# Antibody Fv design against a BRO-N domain-containing protein

The starting design was an antibody Fv set against a BRO-N domain-containing protein from Nostocaceae. Its CDR-H3 paired with a target strand, flanked by CDR-H2 and the light-chain loops. All structures and effects described here are a model's predictions, plausible but untested by experiment.

Target: MSDLSVFVFESQQVRFVGTPEKPEWVAADVCAILEIKNPNDALGSFDEDERGLANVYTPVDDNPQGQEMLTVTEAGLNKHFSLSL

Starting design: VH: QVQLQQSGPRLVRPSQTLSLTCAISGDSVSKDYTVWSWIRQSPSRGLEWLGRTFYEKTWRNDYAVSVKSRITVNPDTSRNQFTLQLNSVTPEDTALYYCARNQIIVSPDDNNAFDYWGQGTLVTVSS VL: QSALTQPASVSGSPGQSITISCTGTSSDVITYGYVNWYQQHPDKAPKVLLYENSKRASGVSSRFSGSKSGNTASLTISGLQAEDQADYHCSSLTGNGGWVFGGGTKLTVL

The two are predicted to dock like this:
Amino acid sequence: MSDLSVFVFESQQVRFVGTPEKPEWVAADVCAILEIKNPNDALGSFDEDERGLANVYTPVDDNPQGQEMLTVTEAGLNKHFSLSL
Amino acid sequence: QVQLQQSGPRLVRPSQTLSLTCAISGDSVSKDYTVWSWIRQSPSRGLEWLGRTFYEKTWRNDYAVSVKSRITVNPDTSRNQFTLQLNSVTPEDTALYYCARNQIIVSPDDNNAFDYWGQGTLVTVSS
Amino acid sequence: QSALTQPASVSGSPGQSITISCTGTSSDVITYGYVNWYQQHPDKAPKVLLYENSKRASGVSSRFSGSKSGNTASLTISGLQAEDQADYHCSSLTGNGGWVFGGGTKLTVL
């Protein structure tokens, strides 16, 4: 629980994996909230500073469950989705 | 449909380099967020992940610690394939070698499981 | 030795239910990622059966189910059938971006 932060946007949750200095969010969560039908195409045009890669660990009974996931930076959200979290 | 077709020699002598190729159809080796791995299988060790190549901003590689000093996995975009090179082999490298594909999760419907595998190549290391 | 331990073999009769376990073996209570399960028939490549501990891959029978509690994942096959005779492998993401597989379980249908 202490290792995973969650932001709320329009009553939906977006997992935070960045730092205050370099905010990043799980791309799948962002795409789900925005109802993006083809995330690979939408994210394929992102520049290097607009996306990242992370192992994201979700606590389950105090045992983190890791998945390898794409992230979106603050720059990526602002530029491509006109979104500030 | 995605298909992974393996090729390469089945007999390699000790101290030589094992080289295998995995040709891809129905997908692209350079497709963003798609990860190409080599996995081998032997009676004594079961399935063993060896390493991967994938494109994410740049070409990236990760290798299992047990083989990191001897392994190279390279993409070949012009032929839409990727290769395994394992140097300085010993009889302990005798195994059935597979190439396999998985995904970095981008959309809510993605998962990290190895969803397509090559047919396997049995490589024997013997004098 | 694999960081994920499976029984070497299990057996069952047609119609029965069987369960195959997959347990992390470190004394440090090593946390692994979501567990995937693969079925492998003789002379065939592995085929994904379950992902994210319990979700069935496309085309996989509902007779296959999975769960995870603590450091142990379980694959359950209900209504056992002759074609279920195969090897079964669990796997999980490591903290270093690699993968670990269990030692595999040979299921025999008697």
């Amino acid at each position: 629980m202490s290792d995973l932060s969650v932001f709320v946007f329009e009553s939906q949750q977006v997992r935070f994996v960045g730092t205050p200095e370099k905010p990043e969010w799980v791309a799948a969560d962002v795409c789900a909230i925005l109802e993006i039908k083809n995330p690979n195409d939408a994210l394929g045009s992102f520049d290097e500073d607009e996306r990242g890669l992370a192992n994201v660990y979700t606590p389950v009974d105090d045992n983190p469950q890791g998945q390898e996931m794409l992230t979106v930076t603050e720059a990526g959200l602002n530029k491509h989705f006109s979104l500030s979290l | 449909q995605v298909q992974l077709q393996q090729s390469g020699p089945r007999l390699v002598r000790p101290s030589q380099t094992l080289s295998l190729t995995c040709a891809i159809s129905g997908d692209s080796v350079s497709k963003d967020y798609t990860v190409w791995s080599w996995i081998r299988q032997s009676p004594s060790r079961g399935l063993e992940w060896l390493g991967r190549t994938f494109y994410e901003k740049t070409w990236r590689n990760d290798y299992a610690v047990s083989v990191k000093s001897r392994i190279t996995v390279n993409p070949d975009t012009s032929r839409n394939q990727f290769t395994l090179q394992l140097n300085s082999v010993t009889p302990e490298d005798t195994a059935l070698y597979y190439c396999a594909r998985n995904q970095i999760i981008v959309s809510p419907d993605d998962n990290n499981a190895f969803d397509y595998w090559g047919q396997g190549t049995l490589v024997t290391v013997s004098s | 030795q694999s960081a994920l331990t499976q029984p070497a073999s299990v057996s069952g009769s047609p119609g029965q239910s069987i369960t195959i376990s997959c347990t992390g073996t470190s004394s440090d209570v090593i946390t692994y990622g979501y567990v995937n399960w693969y079925q492998q028939h003789p002379d065939k490549a592995p085929k994904v059966l379950l992902y994210e501990n319990s979700k069935r891959a496309s085309g996989v029978s509902s007779r296959f189910s999975g769960s995870k509690s603590g450091n142990t994942a379980s694959l359950t096959i209900s209504g056992l059938q002759a074609e279920d005779q195969a090897d079964y492998h669990c796997s999980s993401l490591t903290g270093n971006g690699g993968w670990v597989f269990g030692g595999g379980t040979k299921l025999t249908v008697l």

Numbering is sequential along each chain. Heavy-chain I104 lay against target L53 and L70, while heavy-chain R52 and N112 held target E68. Light-chain residues gathered around target Q65 to Q67. Each variant was made from the reference, the best design up to that point, and compared with it.

1. The binder was modified through heavy-chain N112V + light-chain G95A, and its predicted affinity fell sharply. N112 had hydrogen-bonded to the backbone of target E68, which a valine side chain cannot do, while G95 had only grazed target N55 and Y57. The variant could not be placed reliably, so the cause remained uncertain.

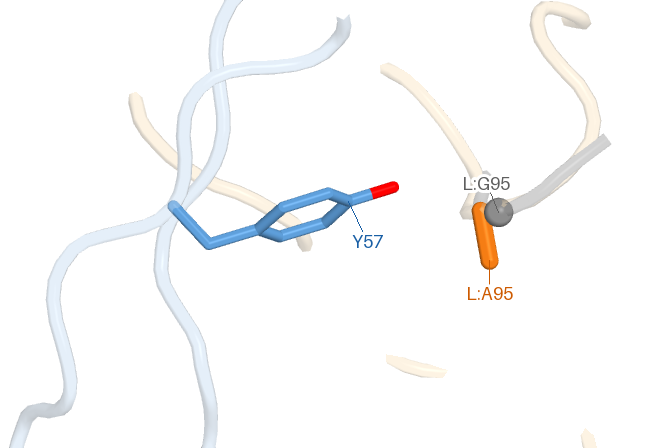
Light-chain G95A near target Y57, with the old side chain in gray, the new in orange and the target in blue. Only one of the repeated predictions is pictured each time, with dashes for its possible hydrogen bonds; some don't hold up in repeat predictions, and the text doesn't count them.

2. In the heavy-chain I104V + S107Y variant, predicted recognition was intact. Valine kept the contacts with target L53, E68, M69 and L70. Tyrosine reached beyond target P39 to C31, I36, N38 and L43, but heavy-chain V106 lost target P39 and N40, perhaps cancelling the gain. Neither mutation was kept.

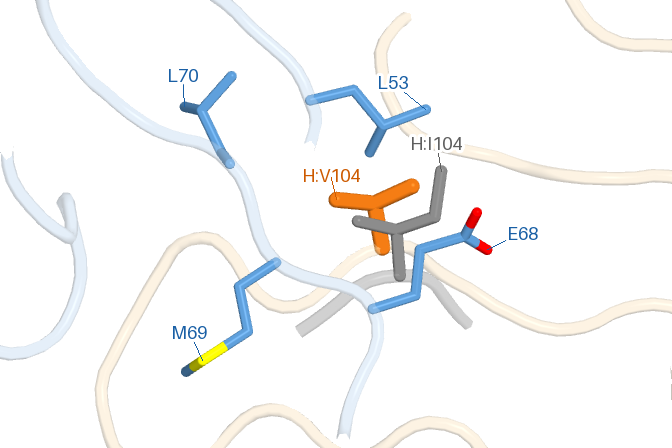
Heavy-chain I104V with target L53, E68, M69 and L70.

3. With heavy-chain N112R + light-chain Y32W, modelled binding got much worse. Both side chains grew, one beside target E68 and the other at the edge of target P64 to G66. Crowding was plausible, but there was no dependable structure to show it.

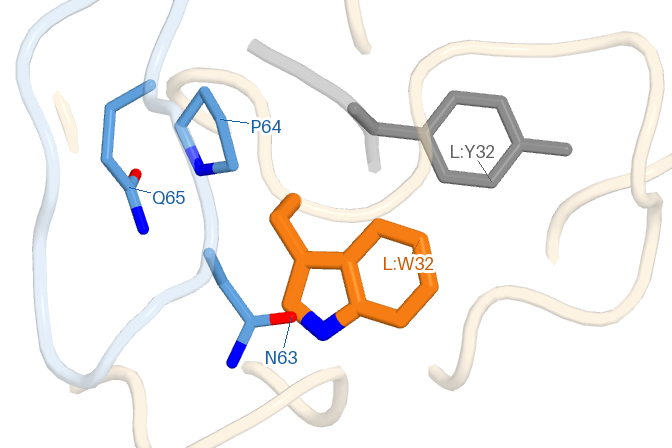
Light-chain Y32W, laid onto the reference pose, with target N63, P64 and Q65.

4. Light-chain Y32F + Y34I lowered the expected affinity. F32 only brushed target P64. I34 still met target Q65 and Q67 but lost the backbone hydrogen bond to G66, and light-chain K68 let go of target Q65. The tyrosines may have helped align the light chain with this stretch.

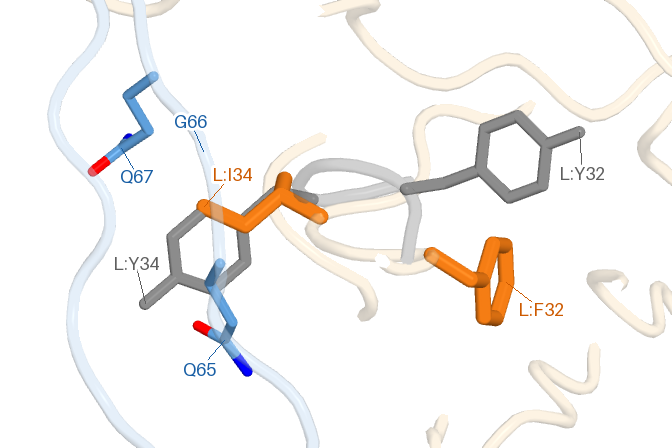
Light-chain Y32F + Y34I with target Q65, G66 and Q67.

5. In the heavy-chain I104V + light-chain L93H variant, computed recognition was about the same. Valine again preserved the isoleucine's contacts. L93 had rested against target N55, Q67 and E68, whereas histidine only skimmed N55 and E68, suggesting that close packing there was dispensable. The reference was unchanged.

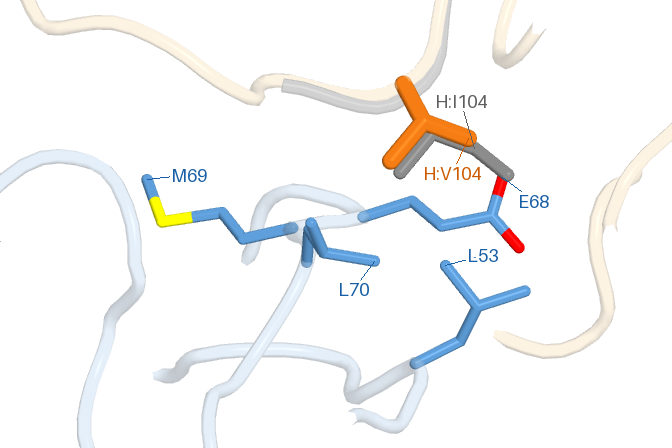
Heavy-chain I104V amid target L53, E68, M69 and L70.

6. When it came to heavy-chain V106I + light-chain E52D, predicted binding got worse. I106 lost target P39 and the backbone bond to target A28. The shorter D52 still bonded to target Q67, but light-chain Y34 and K68 lost their bonds to target G66 and Q65. That echoed variant 4 and may explain the decline.

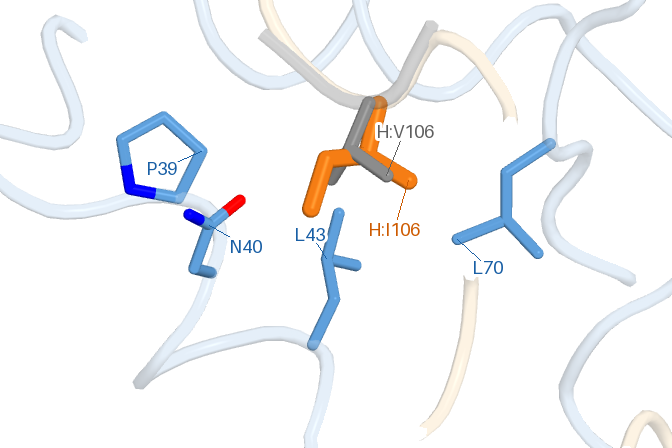
Heavy-chain V106I with target P39, N40, L43 and L70.

7. The binder took heavy-chain E56M + light-chain T31G, and its predicted affinity rose. Glutamate had touched target L53, whereas methionine lay along target R51, G52 and L70, a surface that may suit a flexible, uncharged side chain. Heavy-chain K57 traded its backbone contacts with target E48 and R51 for a salt bridge to D47. Light-chain position 31 had no lasting contact before or after, though an indirect effect was possible. This variant became the reference.

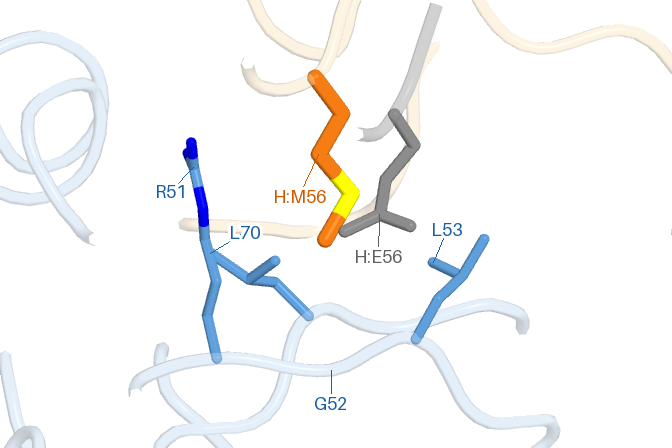
Heavy-chain E56M with target R51, G52, L53 and L70.

8. In the heavy-chain F54I + D110L variant, modelled recognition was better. The mutated residues' contacts did not explain it: I54 largely withdrew from target L53, and L110 lost a faint contact with target N40. The heavy chain may have settled differently, since its D32 gained target N40 and G44, and its M56 made a backbone bond to target R51 while leaving G52 and L70. Both mutations joined the reference.

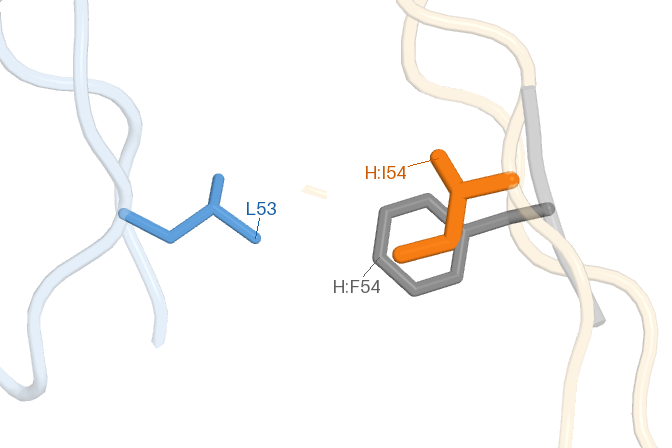
Heavy-chain F54I beside target L53.

9. With heavy-chain T58Y + I104W, expected binding got far worse, and no trustworthy pose emerged. T58 had scarcely reached target R51, but I104 had nestled among target L53, E68, M69 and L70. A site that accepted isoleucine and valine probably lacked room for tryptophan.

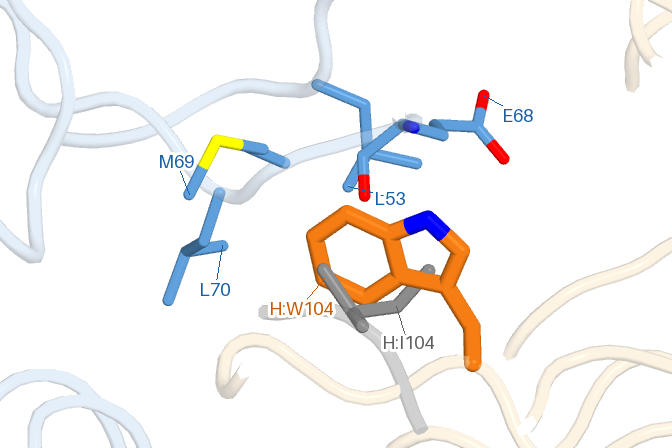
Heavy-chain I104W with target L53, E68, M69 and L70.

10. Heavy-chain K57N + I104F cut the computed affinity steeply and left the pose uncertain. K57 had bonded to the backbone of target S45 and formed a salt bridge with target D47, which neutral asparagine cannot replace. Another aromatic ring at heavy-chain 104 could equally have been responsible.

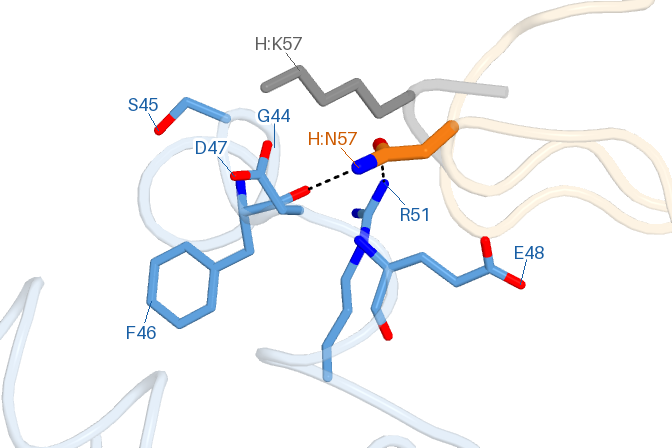
Heavy-chain K57N with target G44 to E48 and R51.

11. In the heavy-chain M56L + light-chain I30G variant, predicted recognition was much poorer. Leucine kept target L53 but lost both packing and the backbone bond with target R51, and heavy-chain D32 left target N40 and G44. A branched side chain may fit less well here. Light-chain position 30 had no steady contact either way, although glycine could have loosened its loop.

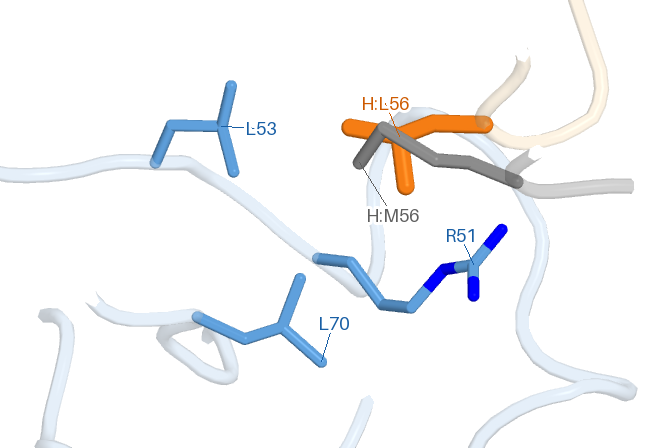
Heavy-chain M56L with target R51, L53 and L70.

12. As for heavy-chain R52N + light-chain G33E, modelled binding got far worse. The first mutation removed the charge that paired with target E68, and the second put an acidic side chain where glycine had skirted target Q65 and G66. Either could have hurt, and no reliable structure was available to tell them apart.

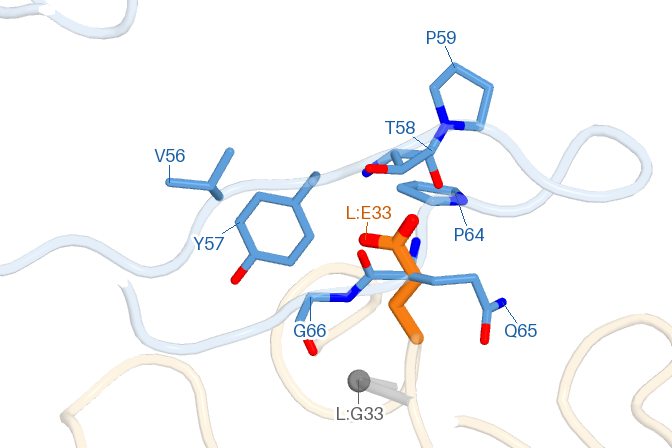
Light-chain G33E, laid onto the reference pose, with target V56 to P59 and P64 to G66.

13. The binder was changed through heavy-chain D32Y + N112Y, and its expected affinity dropped greatly. Y32 stayed against target G44 without the backbone bond to N40, while Y112 lost hold of target E68. Together with variants 1 and 3, this suggested that a small polar side chain suited heavy-chain 112, though it was never mutated alone.

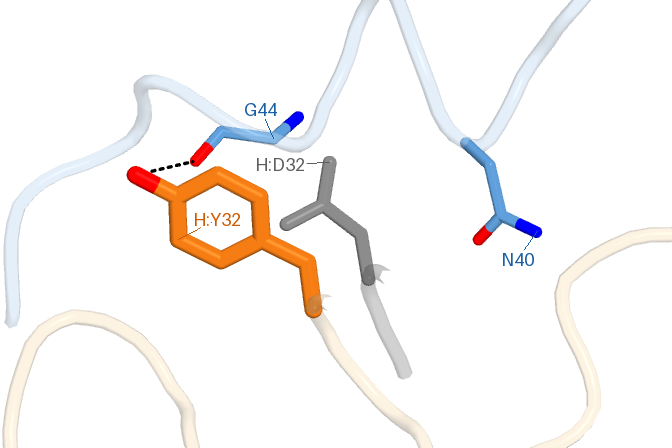
Heavy-chain D32Y with target N40 and G44.

14. In the heavy-chain Y33E + light-chain L93N variant, computed recognition was poorer. E33 exchanged contacts with target L43 and L70 for a salt bridge to target R51. N93 gave up packing on target Q67 and E68 and bonded to the E68 backbone, while heavy-chain I105 and N112 lost their own bonds there. The new polar contacts apparently did not repay these losses.

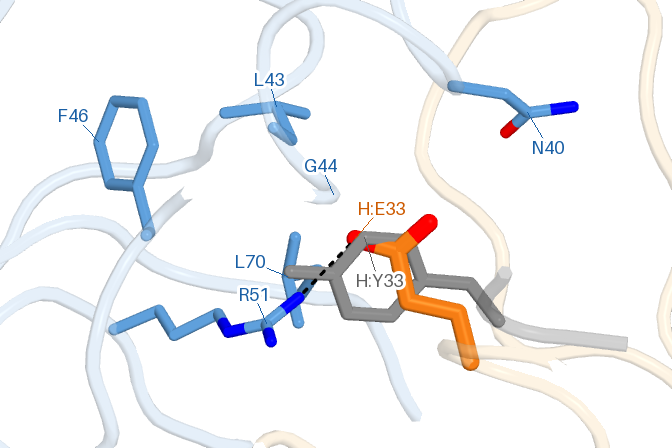
Heavy-chain Y33E with target N40, L43, G44, F46, R51 and L70.

15. With heavy-chain I105M + light-chain Y34V, predicted binding got much worse. I105 had lain against target Q67 and M69 and paired backbone to backbone with E68 and L70, but methionine touched only target N40. V34 lost target Q67 yet kept Q65 and the G66 bond, so displacement of CDR-H3 seemed the likelier cause.

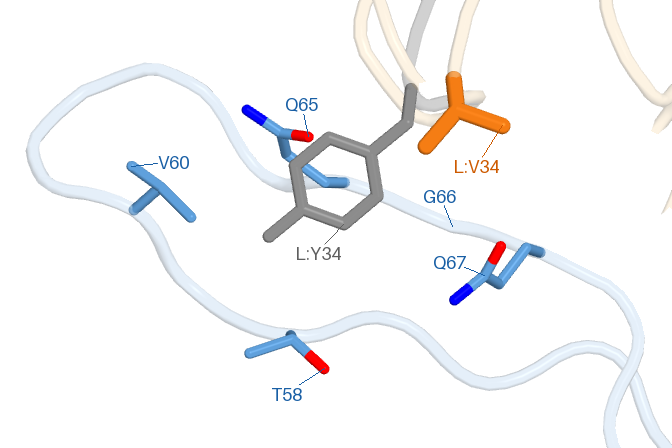
Light-chain Y34V with target T58, V60 and Q65 to Q67.

16. Heavy-chain I105R + light-chain G97L sharply reduced the modelled affinity. L97 pressed on target E68, which glycine had hardly reached, but R105 made no lasting contact and heavy-chain I104 lost target L70. As in variant 15, the strand pairing vanished, perhaps because beta-branched isoleucine favors an extended backbone more than either replacement does.

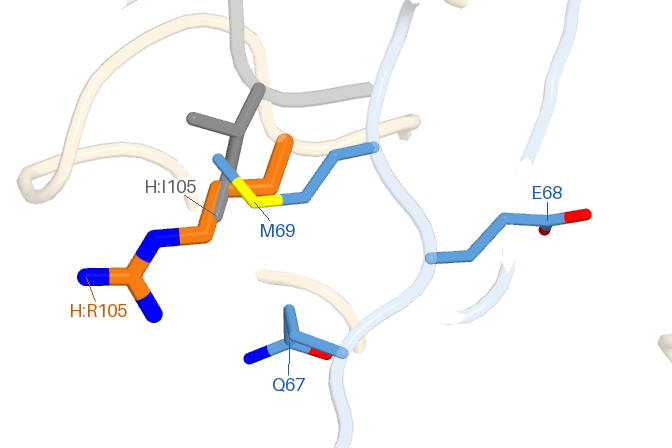
Heavy-chain I105R with target Q67, E68 and M69.

The best design was variant 8, carrying heavy-chain F54I + E56M + D110L and light-chain T31G. It was predicted to bind far better than the starting design, and its interface was modelled with confidence.

Final design: VH: QVQLQQSGPRLVRPSQTLSLTCAISGDSVSKDYTVWSWIRQSPSRGLEWLGRTIYMKTWRNDYAVSVKSRITVNPDTSRNQFTLQLNSVTPEDTALYYCARNQIIVSPDLNNAFDYWGQGTLVTVSS VL: QSALTQPASVSGSPGQSITISCTGTSSDVIGYGYVNWYQQHPDKAPKVLLYENSKRASGVSSRFSGSKSGNTASLTISGLQAEDQADYHCSSLTGNGGWVFGGGTKLTVL

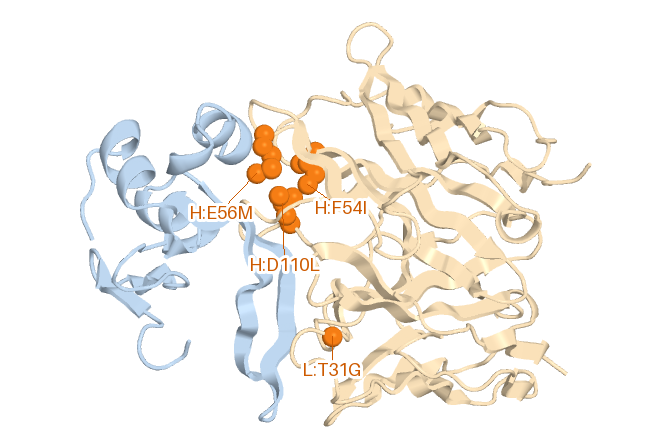
The final complex, with the target in pale blue, the binder in pale orange and the mutated side chains as orange spheres.

The predictions favored a CDR-H3 paired with target E68 to L70, with isoleucine or valine at heavy-chain 104, isoleucine at 105 and valine at 106. Target E68 was best served by the positive charge of heavy-chain R52 and the small amide of heavy-chain N112. Nearby, the preferred heavy-chain residues were aromatic Y33 against target L43 and L70, flexible M56 along target R51, and basic K57 opposite target D47. Light-chain Y34, E52, N53 and K68 supplied hydrogen bonds to target Q65 to Q67.

Because mutations came in pairs, these preferences were inferences. The predictions tolerated change at heavy-chain 107 and histidine at light-chain 93. They argued against aromatic bulk at heavy-chain 104, replacing heavy-chain I105 or N112, removing either salt bridge, and loosening the light-chain hold on target Q65 and G66.